User: How can a small helical binder grip a site that mixes exposed aromatic rings, both kinds of charge and serine-rich loops? The target is a lysozyme from Amycolatopsis.

Target sequence: MALGIDIYRRFQTVTSWPRVKQAGVTFVYVKLTDGGGTPAGGTGDNEVNGARSVGIPVGGYHFVQANPGAEAQADILLGEVTRLGATGCVPMLDLEDNPAGSAMPNIPDSQKAAFGKAFCRRLDARGFRPGVYMNNALATLLRPDNWGIPGLVIWIARYGARPAAAAGRYDIHQYSSSGSIPGITAAGVDLDESYTGAHLGAFKIPGDEEDEDMSSDRGEATEPGEWGKLHIPVNGGRYLRLASSYDQPITLDGISLVGDTPGLAGRDVVTVQAGGKVDADRPGPWDLAGASADYANKSHVVVRYQCAGAIKGWVNNRA

Starting minibinder: MELLEELKRLLKQVATTTDEEERFELFLKLAKVYREYRKAVPGPTATAELIDIQYEHAKRRAGR

Co-folded model of the target and the binder:
Amino acid sequence: MALGIDIYRRFQTVTSWPRVKQAGVTFVYVKLTDGGGTPAGGTGDNEVNGARSVGIPVGGYHFVQANPGAEAQADILLGEVTRLGATGCVPMLDLEDNPAGSAMPNIPDSQKAAFGKAFCRRLDARGFRPGVYMNNALATLLRPDNWGIPGLVIWIARYGARPAAAAGRYDIHQYSSSGSIPGITAAGVDLDESYTGAHLGAFKIPGDEEDEDMSSDRGEATEPGEWGKLHIPVNGGRYLRLASSYDQPITLDGISLVGDTPGLAGRDVVTVQAGGKVDADRPGPWDLAGASADYANKSHVVVRYQCAGAIKGWVNNRA
Amino acid sequence: MELLEELKRLLKQVATTTDEEERFELFLKLAKVYREYRKAVPGPTATAELIDIQYEHAKRRAGR
Repeated sequence: MALGIDIYRRFQTVTSWPRVKQAGVTFVYVKLTDGGGTPAGGTGDNEVNGARSVGIPVGGYHFVQANPGAEAQADILLGEVTRLGATGCVPMLDLEDNPAGSAMPNIPDSQKAAFGKAFCRRLDARGFRPGVYMNNALATLLRPDNWGIPGLVIWIARYGARPAAAAGRYDIHQYSSSGSIPGITAAGVDLDESYTGAHLGAFKIPGDEEDEDMSSDRGEATEPGEWGKLHIPVNGGRYLRLASSYDQPITLDGISLVGDTPGLAGRDVVTVQAGGKVDADRPGPWDLAGASADYANKSHVVVRYQCAGAIKGWVNNRA
Repeated sequence: MELLEELKRLLKQVATTTDEEERFELFLKLAKVYREYRKAVPGPTATAELIDIQYEHAKRRAGR
């Protein structure tokens, strides 16, 4: 679990980025765009540059409007993300409800899911990972986890409790809009908690959309000192590869082949790799068949890892 | 009670005020009262969740 904030220069003035970092903030989302252009409070240059100057991953979010169309609004967000280098976190659509009596953001309720899907599919088509923010009630209504968008990062707002089970899967929880962070002058700061690390890195990971994966598993970002685990069925595949969101380095405790050979239950384990590091230059492959003389009796691969980002492991027959 | 009534009053003022500078100043007052309210009511009660929604709408309007 990792502390983050989301800010907009109209409401928050950052007076010391080193103090923000020392307060334990590990990621920042900045309002970069609104509808067809620049937010009324101005561009996010100072905020993005400030977060980058102290090594805090920063991403951009877009406040939804009825116009222009969803793909045009996605392109507008990506223009600012690219211009500013706000690529430390997944680009985000801020999708808003329209309760009775509200005139903002003025997208009819019946069209919000279609808008969100079009926006997020446009991010994906442009080589970016898709992300969406909404409050708990809207997430319960729209269920973005059911939109059929691979790798969608979901950010849900609910204050005083975790998002409801009916709201579905989420990666980030906005748990307060009245926070106080050293180094920020504001009447309130939006406070976020990331549970998965899926928000890290704006670009698609190589292999995310591979149709020829014979098997795969995804893992959450790990807390310092904790180990995560992937559990990948071998499913007739020979070669394992690992990658992380935004090329975050992966530290391995190990990679093991596990079997269910009769008479060896609980003891049918072969070490493929002890320790080690994985990065963008060396994502594998590990030759699983070469690692064990009795590979035909192995059922799955266990990867024990540490990573500041989400990871994916996959098995196929491509050397 | 007194916090909640003041909060409702400010929410209405932010929602109905048309001058952008006045709306922003009203929102800053609202934010202070909202912070005190959520200190007093930290959990997710039905009333607090409705106030959270109304507050966030006021903030979005003040940010325009």

Expert: It must cover the rings while giving nearby polar groups partners. No binder here has been made or tested; structures and binding effects alike are predictions.

User: Round one is P44->L, R60->H and G63->A. Binder loop residue P44 rests on target G160 and A161. In binder helix 3, R60 meets target F63 and salt-bridges E96, while G63 hydrogen-bonds target Y8 through its backbone. Does the variant gain or lose affinity?

Expert: It gains predicted affinity, and all three mutations carry forward. A63 keeps the bond and adds packing against target Y8 and F11. L44 and H60 retain their predecessors' packing, though the salt bridge goes. The added methyl may help by covering the rings, but its effect isn't isolated.

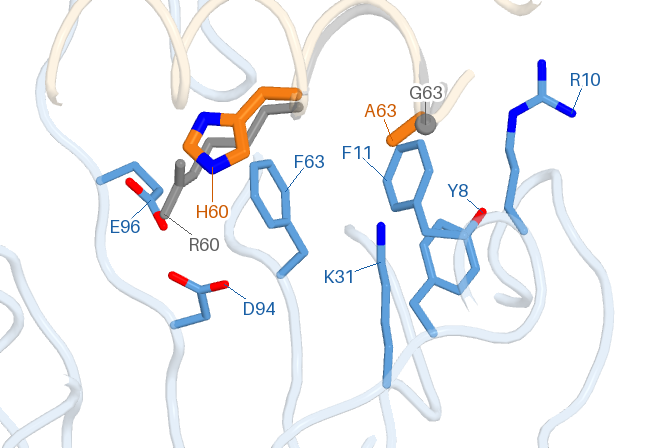
R60->H and G63->A, with old side chains gray, new ones orange, and target residues including Y8, F11, F63 and E96 blue. The close-ups each come from a single predicted structure, whose polar contacts are dashed; the text goes by what most predictions agree on, which may be fewer bonds.

User: Next are E49->R, K59->L and R64->W. In helix 3, E49 pairs with target R158, and K59 with target D190 while touching F11. Terminal R64 grazes target R10 and A40. Should I worry about binding?

Expert: Yes, it is predicted to worsen sharply, with no reliable bound arrangement. Removing two salt bridges is a plausible cause.

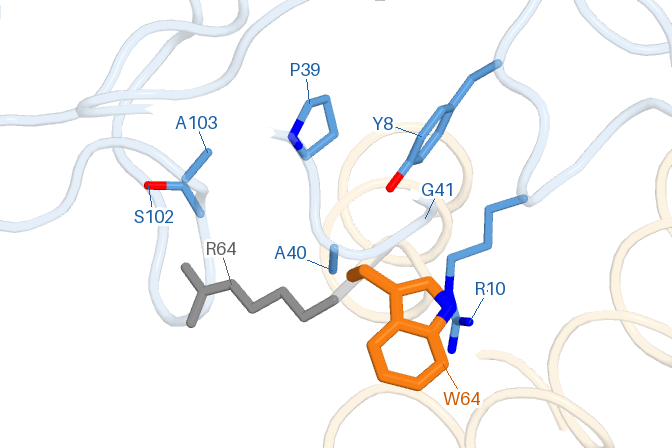
R64->W overlaid on the earlier pose, near target Y8, R10 and A40.

User: Take R35->Q, P42->N and A63->Y. R35, in helix 2, bonds to the backbone of target A186 and A187, loop residue P42 brushes target G160, and A63 lies against target Y8 and F11. Which way does affinity shift?

Expert: Steeply downward, in the prediction. The binder finds no convincing placement, perhaps because tyrosine overfills the alanine's space.

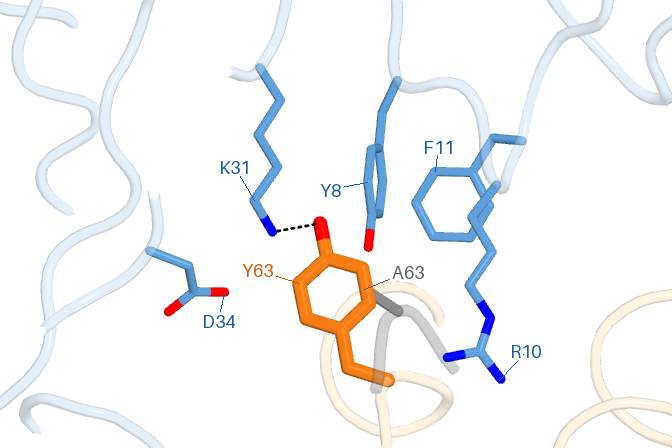
A63->Y beside target Y8, R10 and F11.

User: F24, in helix 2, covers target R10 and F11. In helix 3, D52 leans on target Y159, and E56 hydrogen-bonds target Y159 and S177. Do F24->Y, D52->E and E56->D disrupt association?

Expert: Yes, predicted association is severely disrupted, leaving no trustworthy contacts. The mutations look conservative, but aspartate at 56 may fall short of its partners.

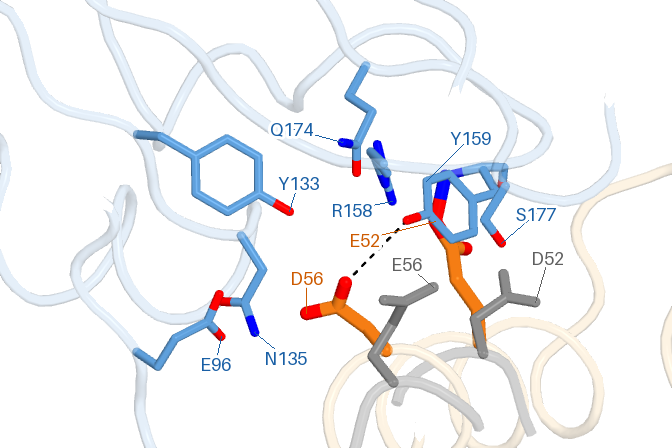
E56->D and D52->E near target R158, Y159 and S177.

User: Binder A31, in helix 2, skims target A187, L44 covers target G160 and A161, and K59 meets target F11 and D190. Claim: A31->G, L44->Q and K59->R improve on the best design so far. Agree?

Expert: Disagree; the variant is predicted to bind worse. Those contacts persist, and Q44 adds a bond to the target Y159 backbone, so contacts don't explain it. Glycine might destabilize helix 2.

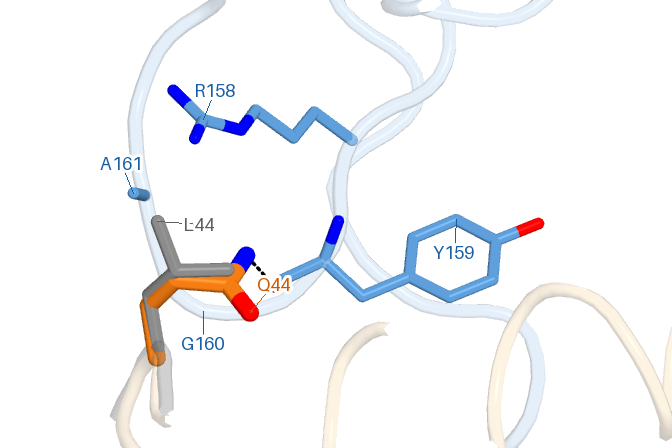
L44->Q beside target Y159, G160 and A161.

User: Binder E49 pairs with target R158, E56 bonds to target Y159 and S177, and R61, also in helix 3, has no consistent partner. Do E49->L, E56->D and R61->L gain or lose affinity?

Expert: They lose much of the predicted affinity, and the binding mode becomes uncertain. The missing salt bridge and the shorter side chain at 56 are both suspects.

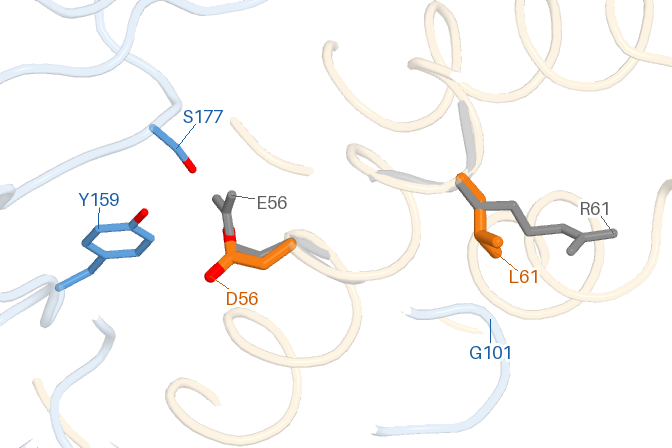
E56->D and R61->L overlaid on the earlier pose, with target G101, Y159 and S177.

User: I'm worried R35->L, L44->H and A62->Y might wreck binding. R35 contacts target S178, A186 and A187, and L44 target G160 and A161. A62, late in helix 3, touches target F11 and bonds to R10 through its own backbone. Should I be?

Expert: Yes, modelled binding is far worse. L35 and H44 still pack, but the hydrogen bonds from 35 vanish. Y62 lies against target R10 and F11 while binder F24 loses both, suggesting that tyrosine displaces it. The bond to target Y8 also passes from binder A63 to R64.

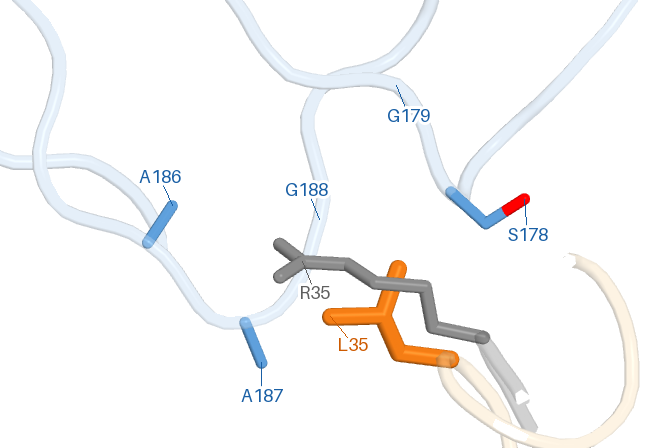
R35->L beside target S178, A186 and A187.

User: Along helix 2, F27 touches target F11, A31 grazes target A187, and Y34 rests on target S178. Predict how F27->Y, A31->V and Y34->L shift affinity.

Expert: Downward; a large drop is expected, with no dependable pose. Reshaping three residues on one helix face may spoil its fit.

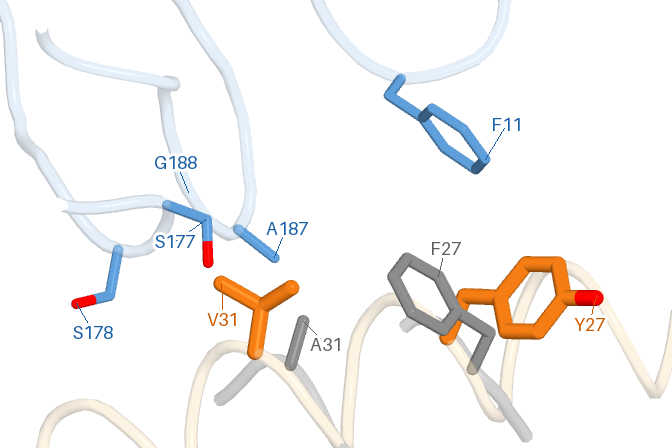
F27->Y and A31->V overlaid on the earlier pose, near target F11, S178 and A187.

User: R38, in helix 2, bonds to the target Y159 backbone. In helix 3, Y55 brushes target S177, and E56 bonds to target Y159 and S177, close to negatively charged D190. Do R38->F, Y55->F and E56->K disrupt association?

Expert: Yes, badly, according to the prediction, and no clear complex emerges. Phenylalanine cannot replace arginine's hydrogen bond, and lysine cannot accept such bonds as glutamate does, which may outweigh any attraction to target D190.

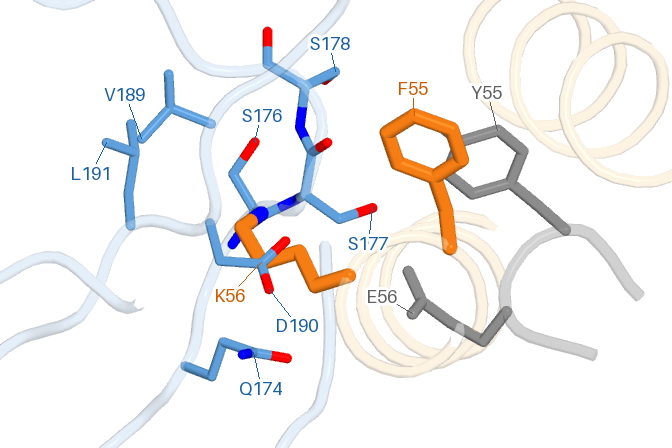
E56->K and Y55->F overlaid on the earlier pose, near target S177 and D190.

User: Binder F27 and A62 both touch target F11, A62 bonds to target R10, and E49 pairs with target R158. Claim: F27->M, E49->D and A62->P make a better binder. Agree?

Expert: Disagree; computed binding is much worse, with placement unresolved. Proline probably distorts the helix end, and aspartate may not reach target R158.

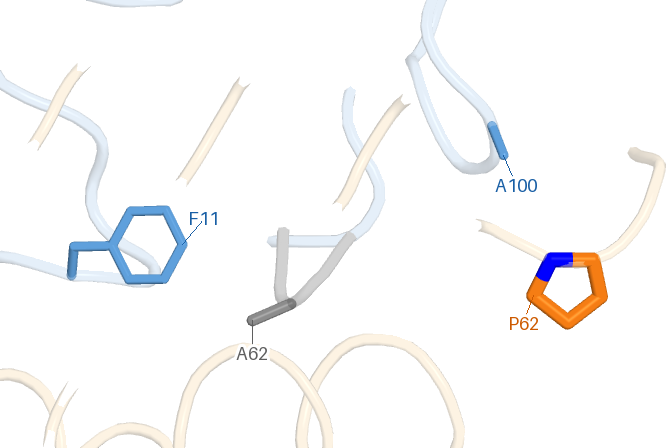
A62->P overlaid on the earlier pose, with target F11 and A100.

User: Now L44->F, I53->T and A62->Y. L44 covers target G160 and A161, I53 in helix 3 skims target D97, and A62 meets target R10 and F11. Is affinity gained or lost?

Expert: A large loss is predicted. F44 adds packing with target R158 and a backbone bond with G160. However, Y62 drops the bond to target R10, F24 leaves target F11, and A63 leaves target Y8. Both rounds containing A62->Y disturb this patch, suggesting crowding.

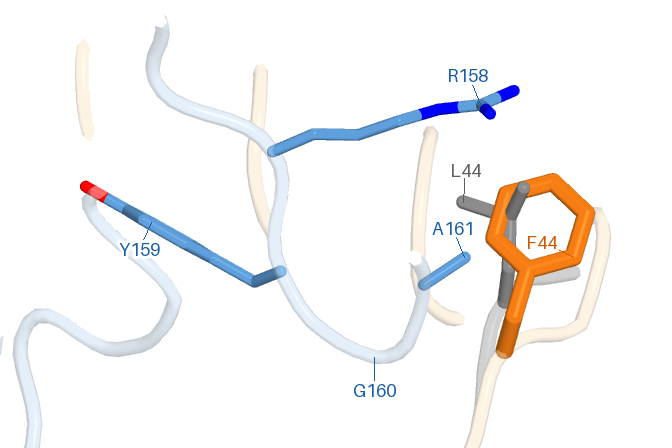
L44->F beside target R158, G160 and A161.

User: Binder R35 bonds to target A186 and A187, K59 pairs with target D190, and A63 nestles against target Y8 and F11. Should R35->I, K59->L and A63->L worry me?

Expert: Yes, binding is expected to weaken greatly, and no credible pose remains. Hydrocarbon side chains cannot replace those polar links, and leucine may be too large at 63.

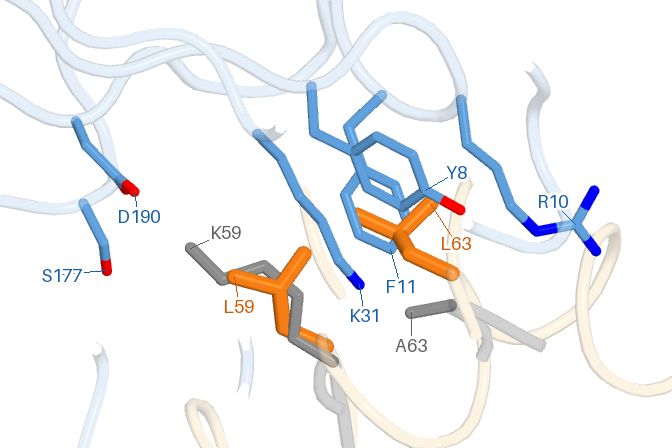
A63->L and K59->L overlaid on the earlier pose, near target Y8, F11 and D190.

User: K32, in helix 2, grazes target A187, P42 brushes target G160, and H60 sits against target F63 and E96. Where do K32->I, P42->N and H60->F send affinity?

Expert: Far downward in the prediction, without a reliable structure to explain why. Phenylalanine may suit acidic target E96 less well than histidine or arginine does.

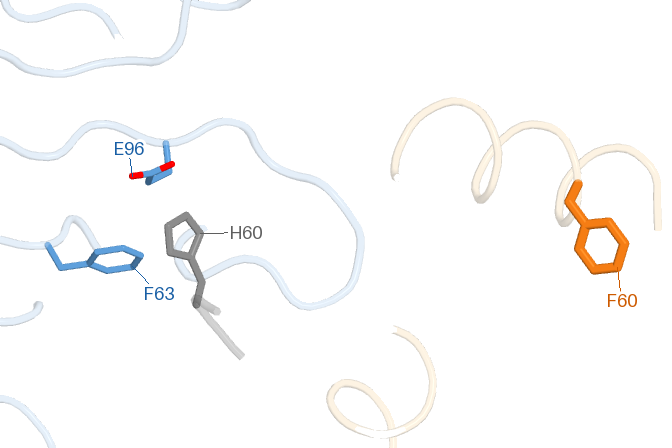
H60->F overlaid on the earlier pose, beside target F63 and E96.

User: Do R35->Y, P42->N and E49->T disrupt association? R35 bonds to target A186 and A187, P42 skims target G160, and E49 pairs with target R158.

Expert: Yes, modelled association suffers heavily, with no settled placement. Lost polar links could explain it, as could a looser loop without proline.

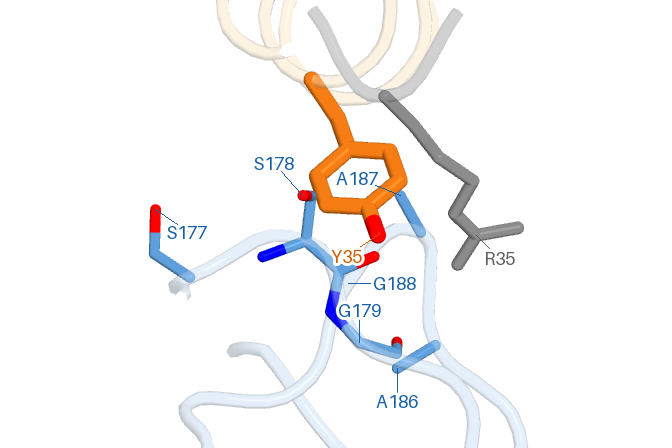
R35->Y overlaid on the earlier pose, near target S178, A186 and A187.

User: Binder L11, in helix 1, has no regular target contact. R35 bonds to target A186 and A187, and E56 to target Y159 and S177, near D190. Claim: L11->A, R35->K and E56->Q beat the best design so far. Agree?

Expert: Agree, the variant is predicted to bind better, and all three are kept. K35 still touches target S178 and now bonds to S180. Q56 preserves both hydrogen bonds, and binder K59 gains one to target S177. Glutamine plausibly keeps glutamate's reach without repelling target D190, though the other mutations may contribute.

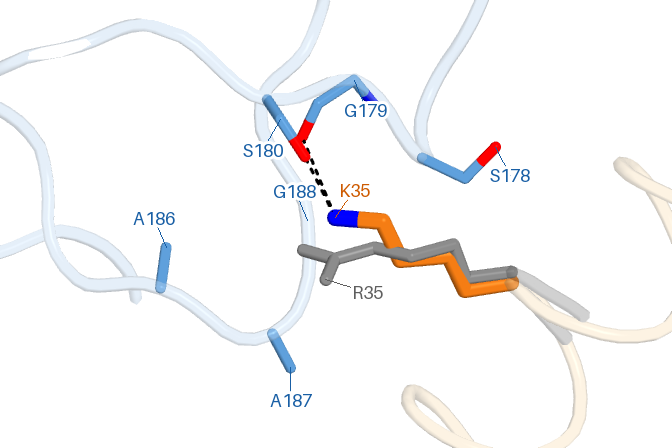
R35->K beside target S178, S180 and A187.

User: Which design is best overall?

Expert: The one carrying L11->A, R35->K, P44->L, E56->Q, R60->H and G63->A. It has a confidently modelled interface and is predicted to bind far better than the start.

Final sequence: MELLEELKRLAKQVATTTDEEERFELFLKLAKVYKEYRKAVPGLTATAELIDIQYQHAKHRAAR

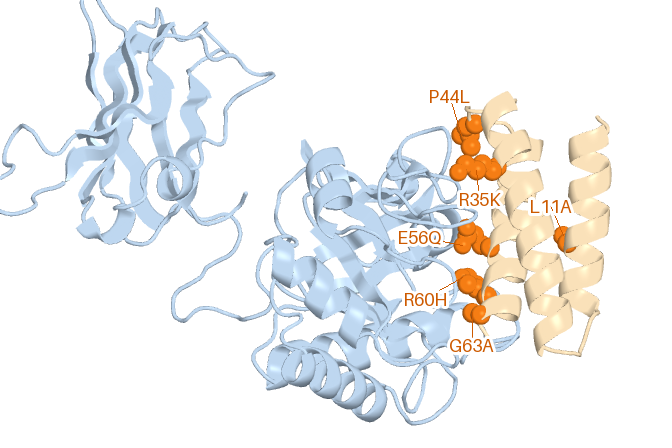
The final complex, with the target pale blue, the binder pale orange and side chains differing from the start as orange spheres.

User: What does this target want from a binder?

Expert: The predictions favor covering target F11 with binder F24 and F27, plus small alanines at 62 and 63, whose backbones bond to target R10 and Y8. They favor matched charges too, with binder E49 opposite target R158 and binder K59 opposite target D190.

At binder 56, they prefer neutral glutamine, long enough to reach target Y159 and S177. Long, basic hydrogen-bond donors at 35 and 38 engage the target's loops. Binder L44 packs against target G160 and A161, and binder H60 against target F63 and E96.

They disfavor bulk at binder 62 or 63, aspartate or lysine at 56, hydrophobic replacements at 35, 49 or 59, and new glycine or proline within the helices. Because every round changes three residues together, each single-position preference remains an inference.